Side-chain swaps in a minibinder against a DUF4843 domain-containing protein

The target was a DUF4843 domain-containing protein from unclassified Bacteroidota.

Target sequence: MKNIFKICIIYCLILSSCSYNDLKTYNDKTSLYFAGDTDMDFSFTKYRGGNTAVILVPVEIGGYKSDVDRSFKMELVNDSTTATPVLHFKNPGTSFIMPKDSFKVHVPLEIYNTDPELKNNKVRVYLRILPNETFINGVNYKQNLSLYISDILIKPKIWDSVYSLFFGVYSENKHRKILEICDIAEVPDVYDGGSYNYKWNAFGRAVNNFYRDNYPQYDENNQIIEPWF

Starting binder: MSDDDYEDLSEEEQEELYEAAKEARKELQEMLDNNDNLSPFERKQIERIIKALKNGDVKNLGFIYNYAMSFMARVERR

Folding the sequences together gives this model.
Amino acid sequence: MKNIFKICIIYCLILSSCSYNDLKTYNDKTSLYFAGDTDMDFSFTKYRGGNTAVILVPVEIGGYKSDVDRSFKMELVNDSTTATPVLHFKNPGTSFIMPKDSFKVHVPLEIYNTDPELKNNKVRVYLRILPNETFINGVNYKQNLSLYISDILIKPKIWDSVYSLFFGVYSENKHRKILEICDIAEVPDVYDGGSYNYKWNAFGRAVNNFYRDNYPQYDENNQIIEPWF
Amino acid sequence: MSDDDYEDLSEEEQEELYEAAKEARKELQEMLDNNDNLSPFERKQIERIIKALKNGDVKNLGFIYNYAMSFMARVERR
């Protein structure tokens, strides 16, 4: 009984393999593209993981998966890239693998916030998938990806009316220290402290104590940040 | 819960709040001018509250007013 089933399976596999190979050869066009958002904007201002982040860039295929790994290439497009390798990002390399039995791979793009000019400027990493014999570029698929990198803070609209009660005069360096010490992603433009303001009072005291205990500290204009409580 | 604490104010209620804020600024200015026992922090904070009452939008003005009243009460109690 097992041998009869094995013979039938082998016979079906032989016939399917012959037909499958003919159909696969005739229809063996697969496309490769950047999936998801191909115009990305990453801001370190809301990032709590320090000065290094890893962006997982999704690359997908349209078509058939394979029982073997398939290679593809990307390039950094220098004429469209304003970010500096090593300073703003690690060059992701040029050769990659779409794993067997898969429709998707993530290309890690390591980015850095070590350049103080990111506080004033955005920089761009521009990547392109290169043509090859294994994968074709689809008519409507994205072949280019743009990633902007910055660390630009914007003064909250309600600082001078609300947050000055807890933190005193605005400076960008003070704003950054608030986010760090209080472990919050932003100082929002909508006040969320309620009638009792206990949260924002506690934040104000914590940051004031940092500036008292580490006196003197300086703002972005080389002026001393005075404790305000 | 803080969303439930806020309701849209009628134009009459907004006008009353602006008038209350104006009176609070007068009281704070009088305290700043006449109270010889204010600490340096208290002087700075009164100045910040006066500025906040002037610059606050109606959405935040109620909070700023209550902050002002509580602060003045604390100064006078000590």

Nothing was measured in a lab, so every structure and outcome here is a computed prediction.

The first variant changed the binder's glutamine 45 to tyrosine and tyrosine 67 to aspartate. Gln45, in helix 2, had hydrogen-bonded to the backbone of target Leu165, and Tyr67, in helix 3, had rested against the same leucine. Swapping in this pair was predicted to leave a much weaker binder than the incumbent, the best design so far. No reliable binding mode emerged. Losing the amide or placing a charge beside leucine could each explain that.

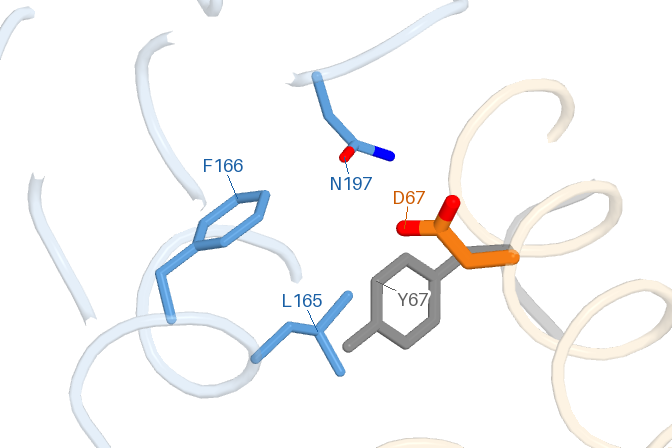
Tyrosine 67 to aspartate, overlaid on the earlier pose near target Leu165, Phe166 and Asn197, with the old side chain gray, the new one orange and target residues blue. In every panel, a dashed line is a polar contact in that particular model; only those that persist from model to model count as bonds in the text.

Next, arginine 48 went to glutamate and phenylalanine 63 to tyrosine. Arg48, in helix 2, had touched target Gly168 and hydrogen-bonded to the backbone of target Trp228. Phe63, in helix 3, had nestled against the target's Phe166, Tyr191 and Asn197. Introduced together, the swaps were a large setback for predicted binding. The binder's placement became uncertain, and the charge reversal could not be separated from the added hydroxyl.

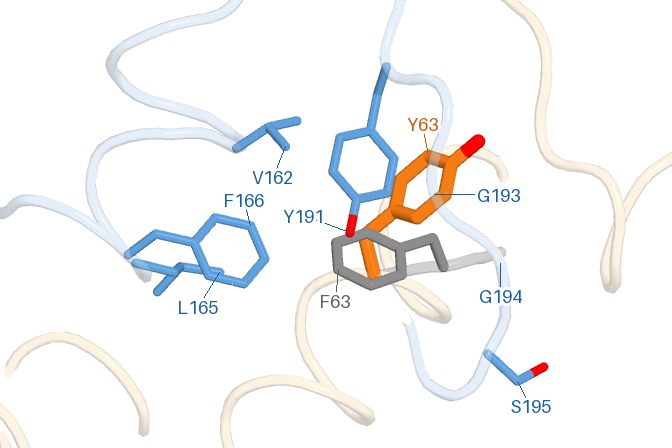
Phenylalanine 63 to tyrosine, near target Val162, Leu165, Phe166 and Tyr191.

Alanine 52 to lysine came with asparagine 60 to alanine. Ala52, in helix 2, had sat against target Ser161, and Asn60, in helix 3, against target Val162. The resulting binder was predicted to grip less firmly than the incumbent. Lys52 hydrogen-bonded to the target's Ser164 and Asp160 backbone and touched its Leu165, while Ala60 only grazed target Ser161. The binder shifted, gaining helix 2 contacts with the target's Arg205 and Phe229, but Phe63 left target Phe166 and Asn197, and Arg48 left target Gly168. The new bonds apparently did not repay the disturbed packing.

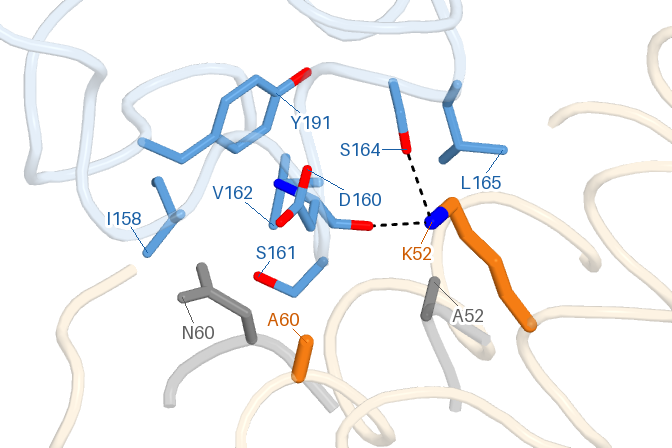
Alanine 52 to lysine and asparagine 60 to alanine, near target Asp160, Ser161, Val162, Ser164 and Leu165.

Another variant changed isoleucine 49 to valine and phenylalanine 63 to leucine. Ile49, in helix 2, had leaned on target Leu165, and Phe63 on the target's aromatic patch at Phe166 and Tyr191. These swaps were expected to leave a far weaker binder. No dependable complex was found. Both replacements were hydrophobic but smaller, suggesting that greasiness without the matching shape was insufficient at one or both sites.

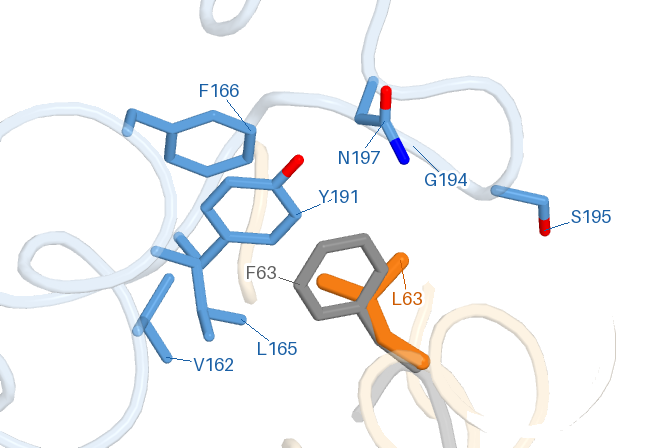
Phenylalanine 63 to leucine, overlaid on the earlier pose near target Phe166, Tyr191 and Asn197.

Isoleucine 49 to tryptophan was paired with alanine 52 to tyrosine, replacing side chains that had touched the target's Leu165 and Ser161, respectively. In this binder, the pair was a severe setback for modelled binding. The pose was unresolved. Bulky rings a helical turn apart may have kept helix 2 from approaching the target.

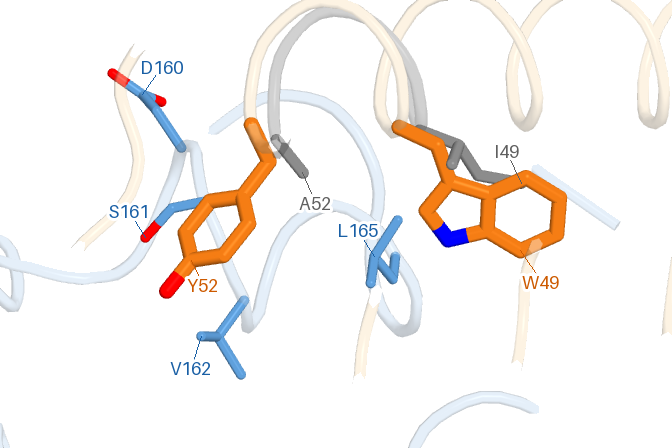
Isoleucine 49 to tryptophan and alanine 52 to tyrosine, overlaid on the earlier pose near target Ser161 and Leu165.

Phenylalanine 63 to tyrosine was then tried alone, at the contact with target Phe166, Tyr191 and Asn197. It yielded a binder predicted to grip much less firmly than the incumbent, with no trustworthy pose. One hydroxyl was therefore enough, and could account for the earlier result with Glu48. The site probably lacked room or a hydrogen-bond partner for it.

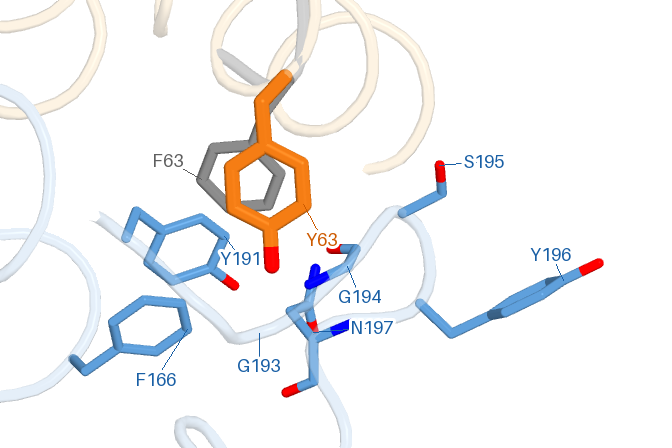
Phenylalanine 63 to tyrosine, overlaid on the earlier pose near target Phe166, Tyr191, Gly194 and Asn197.

Asparagine 55 to aspartate accompanied isoleucine 64 to leucine. Asn55, in helix 2, had brushed target Ser161, while Ile64, in helix 3, had packed against it. Swapping these in was computed to leave a much weaker binder. Its position could not be established. Asp55 may have been repelled by the target's nearby Asp160, or leucine's different branching may have fitted poorly.

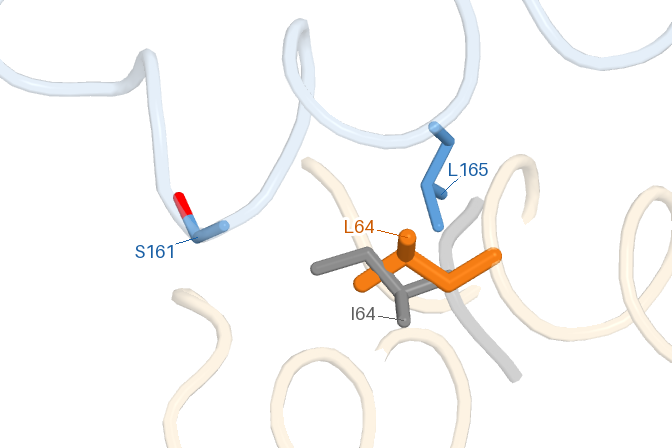
Isoleucine 64 to leucine, near target Ser161 and Leu165.

Glutamine 45 to methionine and isoleucine 64 to alanine altered the residues that met the target's Leu165 backbone and Ser161, respectively. Together they were a major setback for predicted binding. No credible docking remained. Methionine resembles glutamine in length but cannot donate its hydrogen bond, and alanine removes most of isoleucine's bulk, so either loss could have mattered.

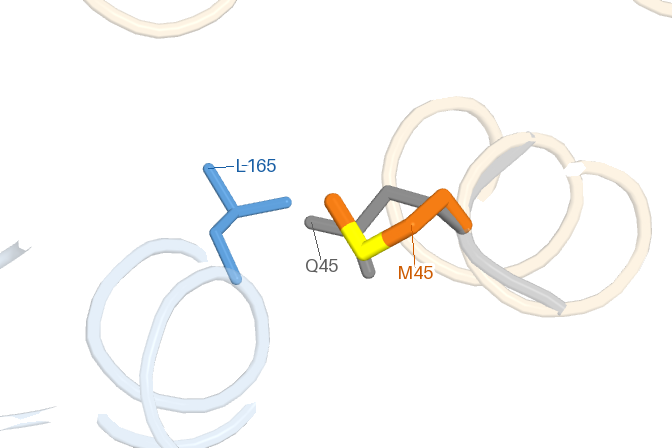
Glutamine 45 to methionine, overlaid on the earlier pose near target Leu165.

Alanine 52 to glycine removed the methyl group that had pressed on target Ser161. This yielded a binder predicted to grip more firmly, and it became the incumbent. Gly52 only skimmed the target's Asp160 and Ser161, while binder Ile64 gained contact with target Val162. Glycine usually destabilizes a helix, but here it may have let the target's loop settle closer. That would also fit the poorer predictions for the pairs containing Lys52 or Tyr52.

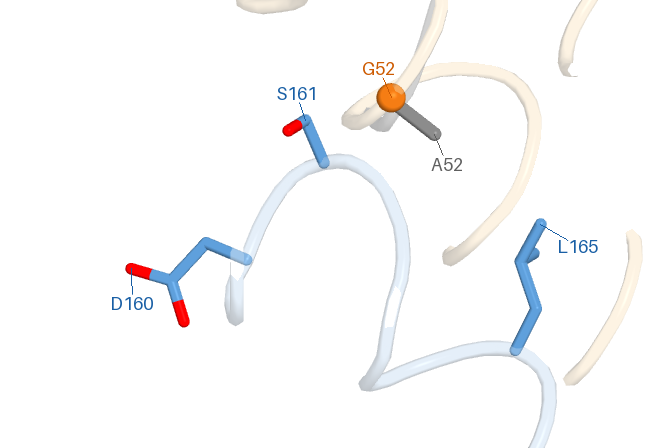
Alanine 52 to glycine, near target Asp160, Ser161 and Leu165.

With Gly52 carried forward, asparagine 60 was changed to proline at the contact with target Val162. The swap was predicted to leave a far weaker binder. No convincing pose was obtained. Proline restricts the backbone and lacks an amide hydrogen, so it may have distorted helix 3 just ahead of Phe63.

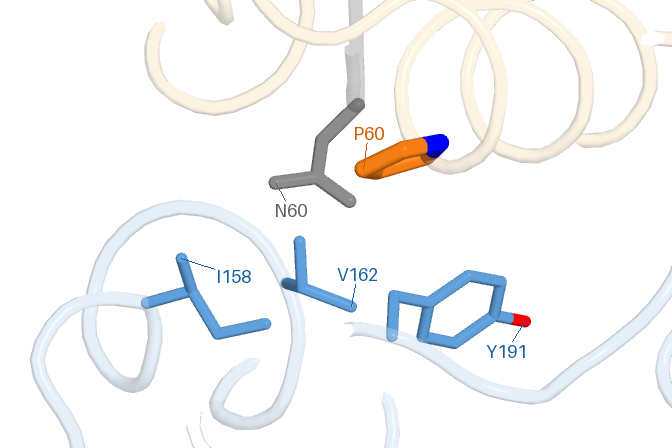
Asparagine 60 to proline, near target Ile158, Val162 and Tyr191.

Glutamine 45 to leucine came with isoleucine 49 to glutamate. The glutamine had bonded to the backbone of target Leu165, and the isoleucine had packed against that residue. Introduced into the incumbent, they were a large setback for computed binding. The complex was poorly defined. The pair plausibly reversed what this spot needed, removing a hydrogen-bond donor and putting charge into a nonpolar contact.

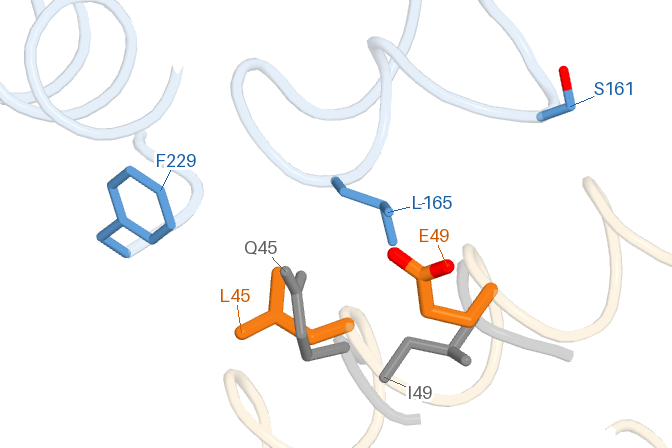
Glutamine 45 to leucine and isoleucine 49 to glutamate, overlaid on the earlier pose near target Ser161, Leu165 and Phe229.

Asparagine 60 to aspartate was combined with isoleucine 64 to valine. Both original residues had touched target Val162, and Ile64 also target Ser161. The variant was predicted to grip less firmly than the incumbent. Asp60 lay against the target's Ile158 and Val162, Val64 scarcely reached its Ser161 and Val162, and Arg48 lost target Gly168. Thinner packing or a carboxylate among hydrophobic neighbours could have been responsible.

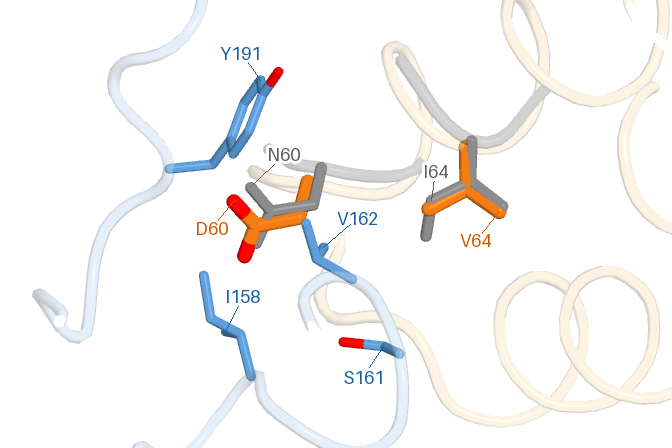
Asparagine 60 to aspartate and isoleucine 64 to valine, near target Ile158, Ser161 and Val162.

Glutamine 45 to glutamate and tyrosine 67 to leucine revisited the hydrogen bond and the ring contact at target Leu165. Swapping them in was expected to leave a much weaker binder. Its orientation was uncertain. Glutamate keeps glutamine's shape but normally cannot donate to a backbone carbonyl, and leucine offers less surface than tyrosine, leaving both under suspicion.

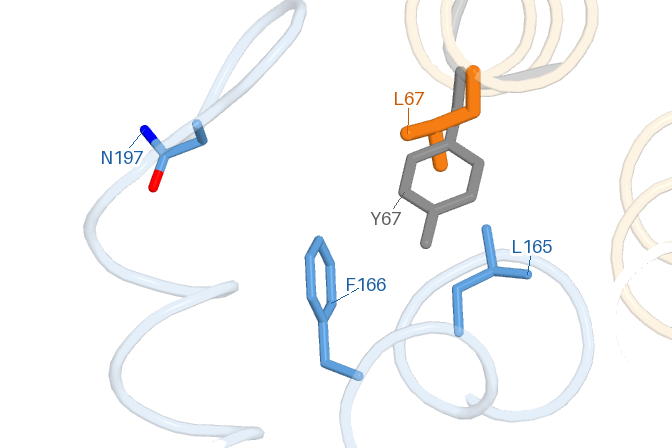
Tyrosine 67 to leucine, near target Leu165, Phe166 and Asn197.

Lysine 51 to methionine was tried with phenylalanine 63 to asparagine. Lys51, in helix 2, had lain against target Asp160, and Phe63 against target Phe166, Tyr191 and Asn197. The combination was a heavy setback for predicted binding, and gave no reliable pose. A small polar amide probably could not replace the ring, though losing the positive charge near target Asp160 may also have contributed.

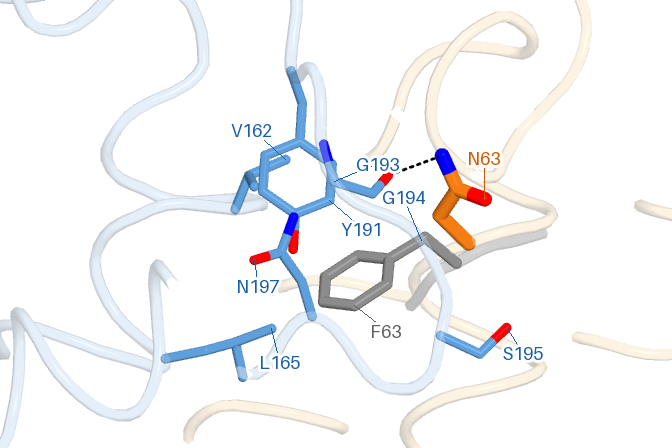
Phenylalanine 63 to asparagine, near target Val162, Leu165, Tyr191 and Asn197.

Tyrosine 6 to glycine accompanied tyrosine 67 to aspartate. Tyr6, in a binder loop, had made no lasting target contact, whereas Tyr67 had covered target Leu165. This binder was predicted to grip far less firmly than the incumbent. No clear binding mode appeared. Replacing an interface ring with a short charged group was the likelier cause, although an effect of Gly6 on the fold was not excluded.

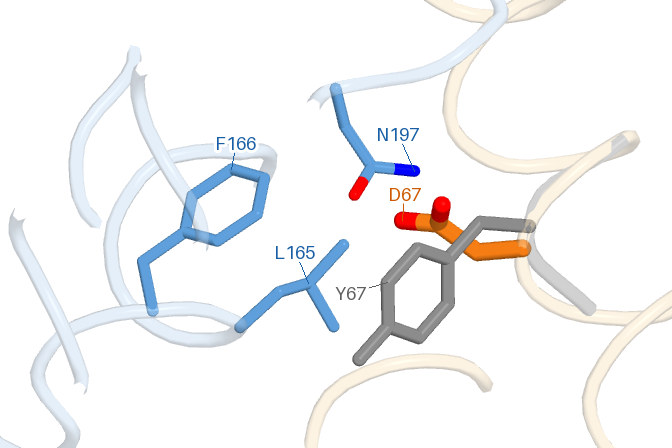
Tyrosine 67 to aspartate, overlaid on the earlier pose near target Leu165, Phe166 and Asn197.

Glutamate 19 to alanine changed a helix 1 residue with no persistent target contact. Swapping it in was predicted to leave an about equally good binder, and the incumbent stayed. Ala19 also remained clear of the target. Arg48 lost its contact with target Gly168, which suggested that this contact mattered little.

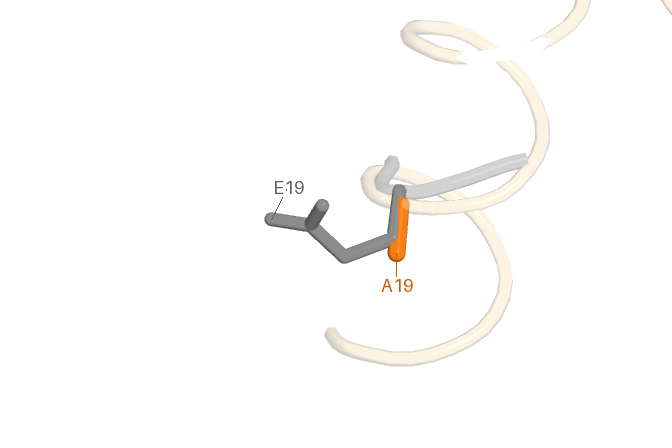
Glutamate 19 to alanine, with no target residue close enough to be drawn.

Asparagine 55 to isoleucine was paired with glycine 56 to alanine, in the loop after helix 2. Both original residues had only grazed target Ser161. Introduced together, the swaps were an improvement for predicted binding, and the variant became the incumbent. Ile55 packed against the target's Asp160 and Ser161, while Ala56 still just brushed that serine. Lys51 gained a salt bridge to target Asp160, although Arg48 lost target Gly168 and Ile64 lost target Ser161. Isoleucine may have covered the target's loop better, and alanine may have stiffened the binder's, but neither was tested alone.

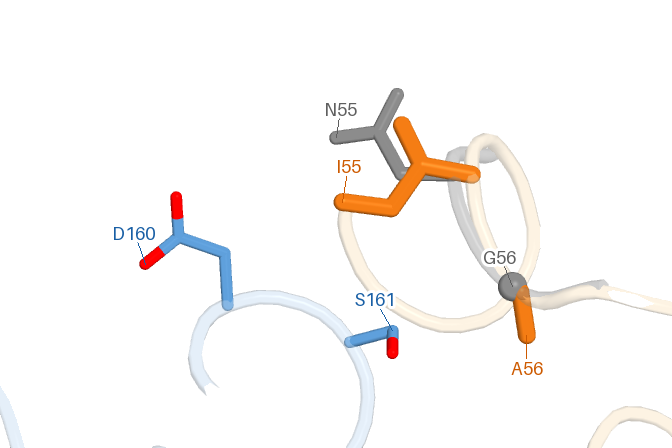
Asparagine 55 to isoleucine and glycine 56 to alanine, near target Asp160 and Ser161.

On that background, glutamate 7 went to glycine and asparagine 60 to aspartate. Glu7, in a loop, had no regular target contact, and Asn60 had touched target Val162. The variant was predicted to grip about as firmly as the incumbent, which was retained. Gly7 made no steady contact either, but the binder took a different pose, with Asp60 against target Val86. The tie therefore did not show that aspartate suited the original site, and the contacts did not explain the move.

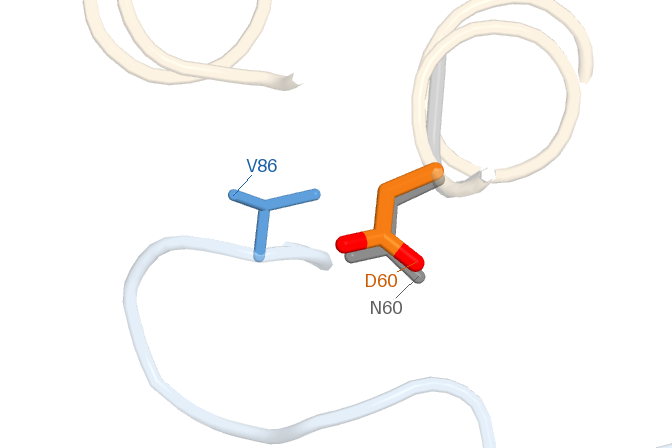
Asparagine 60 to aspartate, with the old binder overlaid on the new pose near target Val86.

The best design overall carried alanine 52 to glycine, asparagine 55 to isoleucine and glycine 56 to alanine. It was predicted to bind far better than the start, with a confidently modelled interface.

Final binder: MSDDDYEDLSEEEQEELYEAAKEARKELQEMLDNNDNLSPFERKQIERIIKGLKIADVKNLGFIYNYAMSFMARVERR

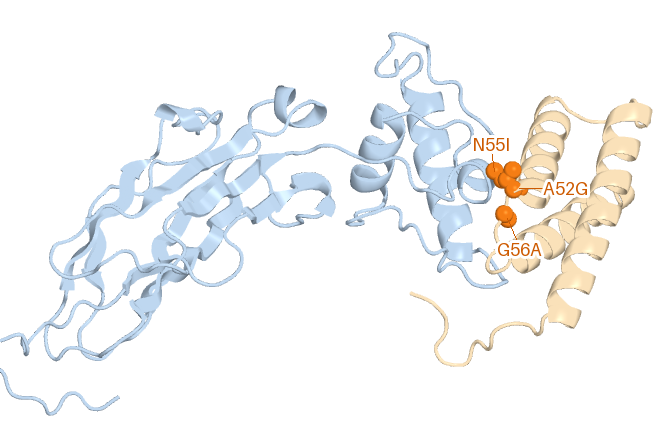
The whole final complex, with the target pale blue, the binder pale orange and side chains that differ from the start as orange spheres.

The predictions favored a binder fitted closely around the target's Asp160 to Phe166 stretch. The clearest preference was for phenylalanine at binder position 63, against target Val162, Phe166, Tyr191 and Asn197. Around target Leu165, they favored keeping a hydrogen-bonding glutamine at 45, an aromatic tyrosine at 67 and isoleucine at 49, though these were only changed in pairs and Ile49 was not among the final contacts. Binder Asn60 and Ile64 met target Val162, and binder Phe41, never varied, met target Phe229.

Facing the target's Asp160 and Ser161, the favored arrangement was a positive lysine at 51, glycine at 52, and a branched hydrophobic isoleucine at 55 together with alanine at 56. The predictions argued most directly against tyrosine at 63 and proline at 60. On the weaker evidence of paired swaps, they also argued against bulk at 52, smaller side chains at 49, 63, 64 or 67, loss of the amide at 45, and acidic groups beside the target's Leu165 or Asp160.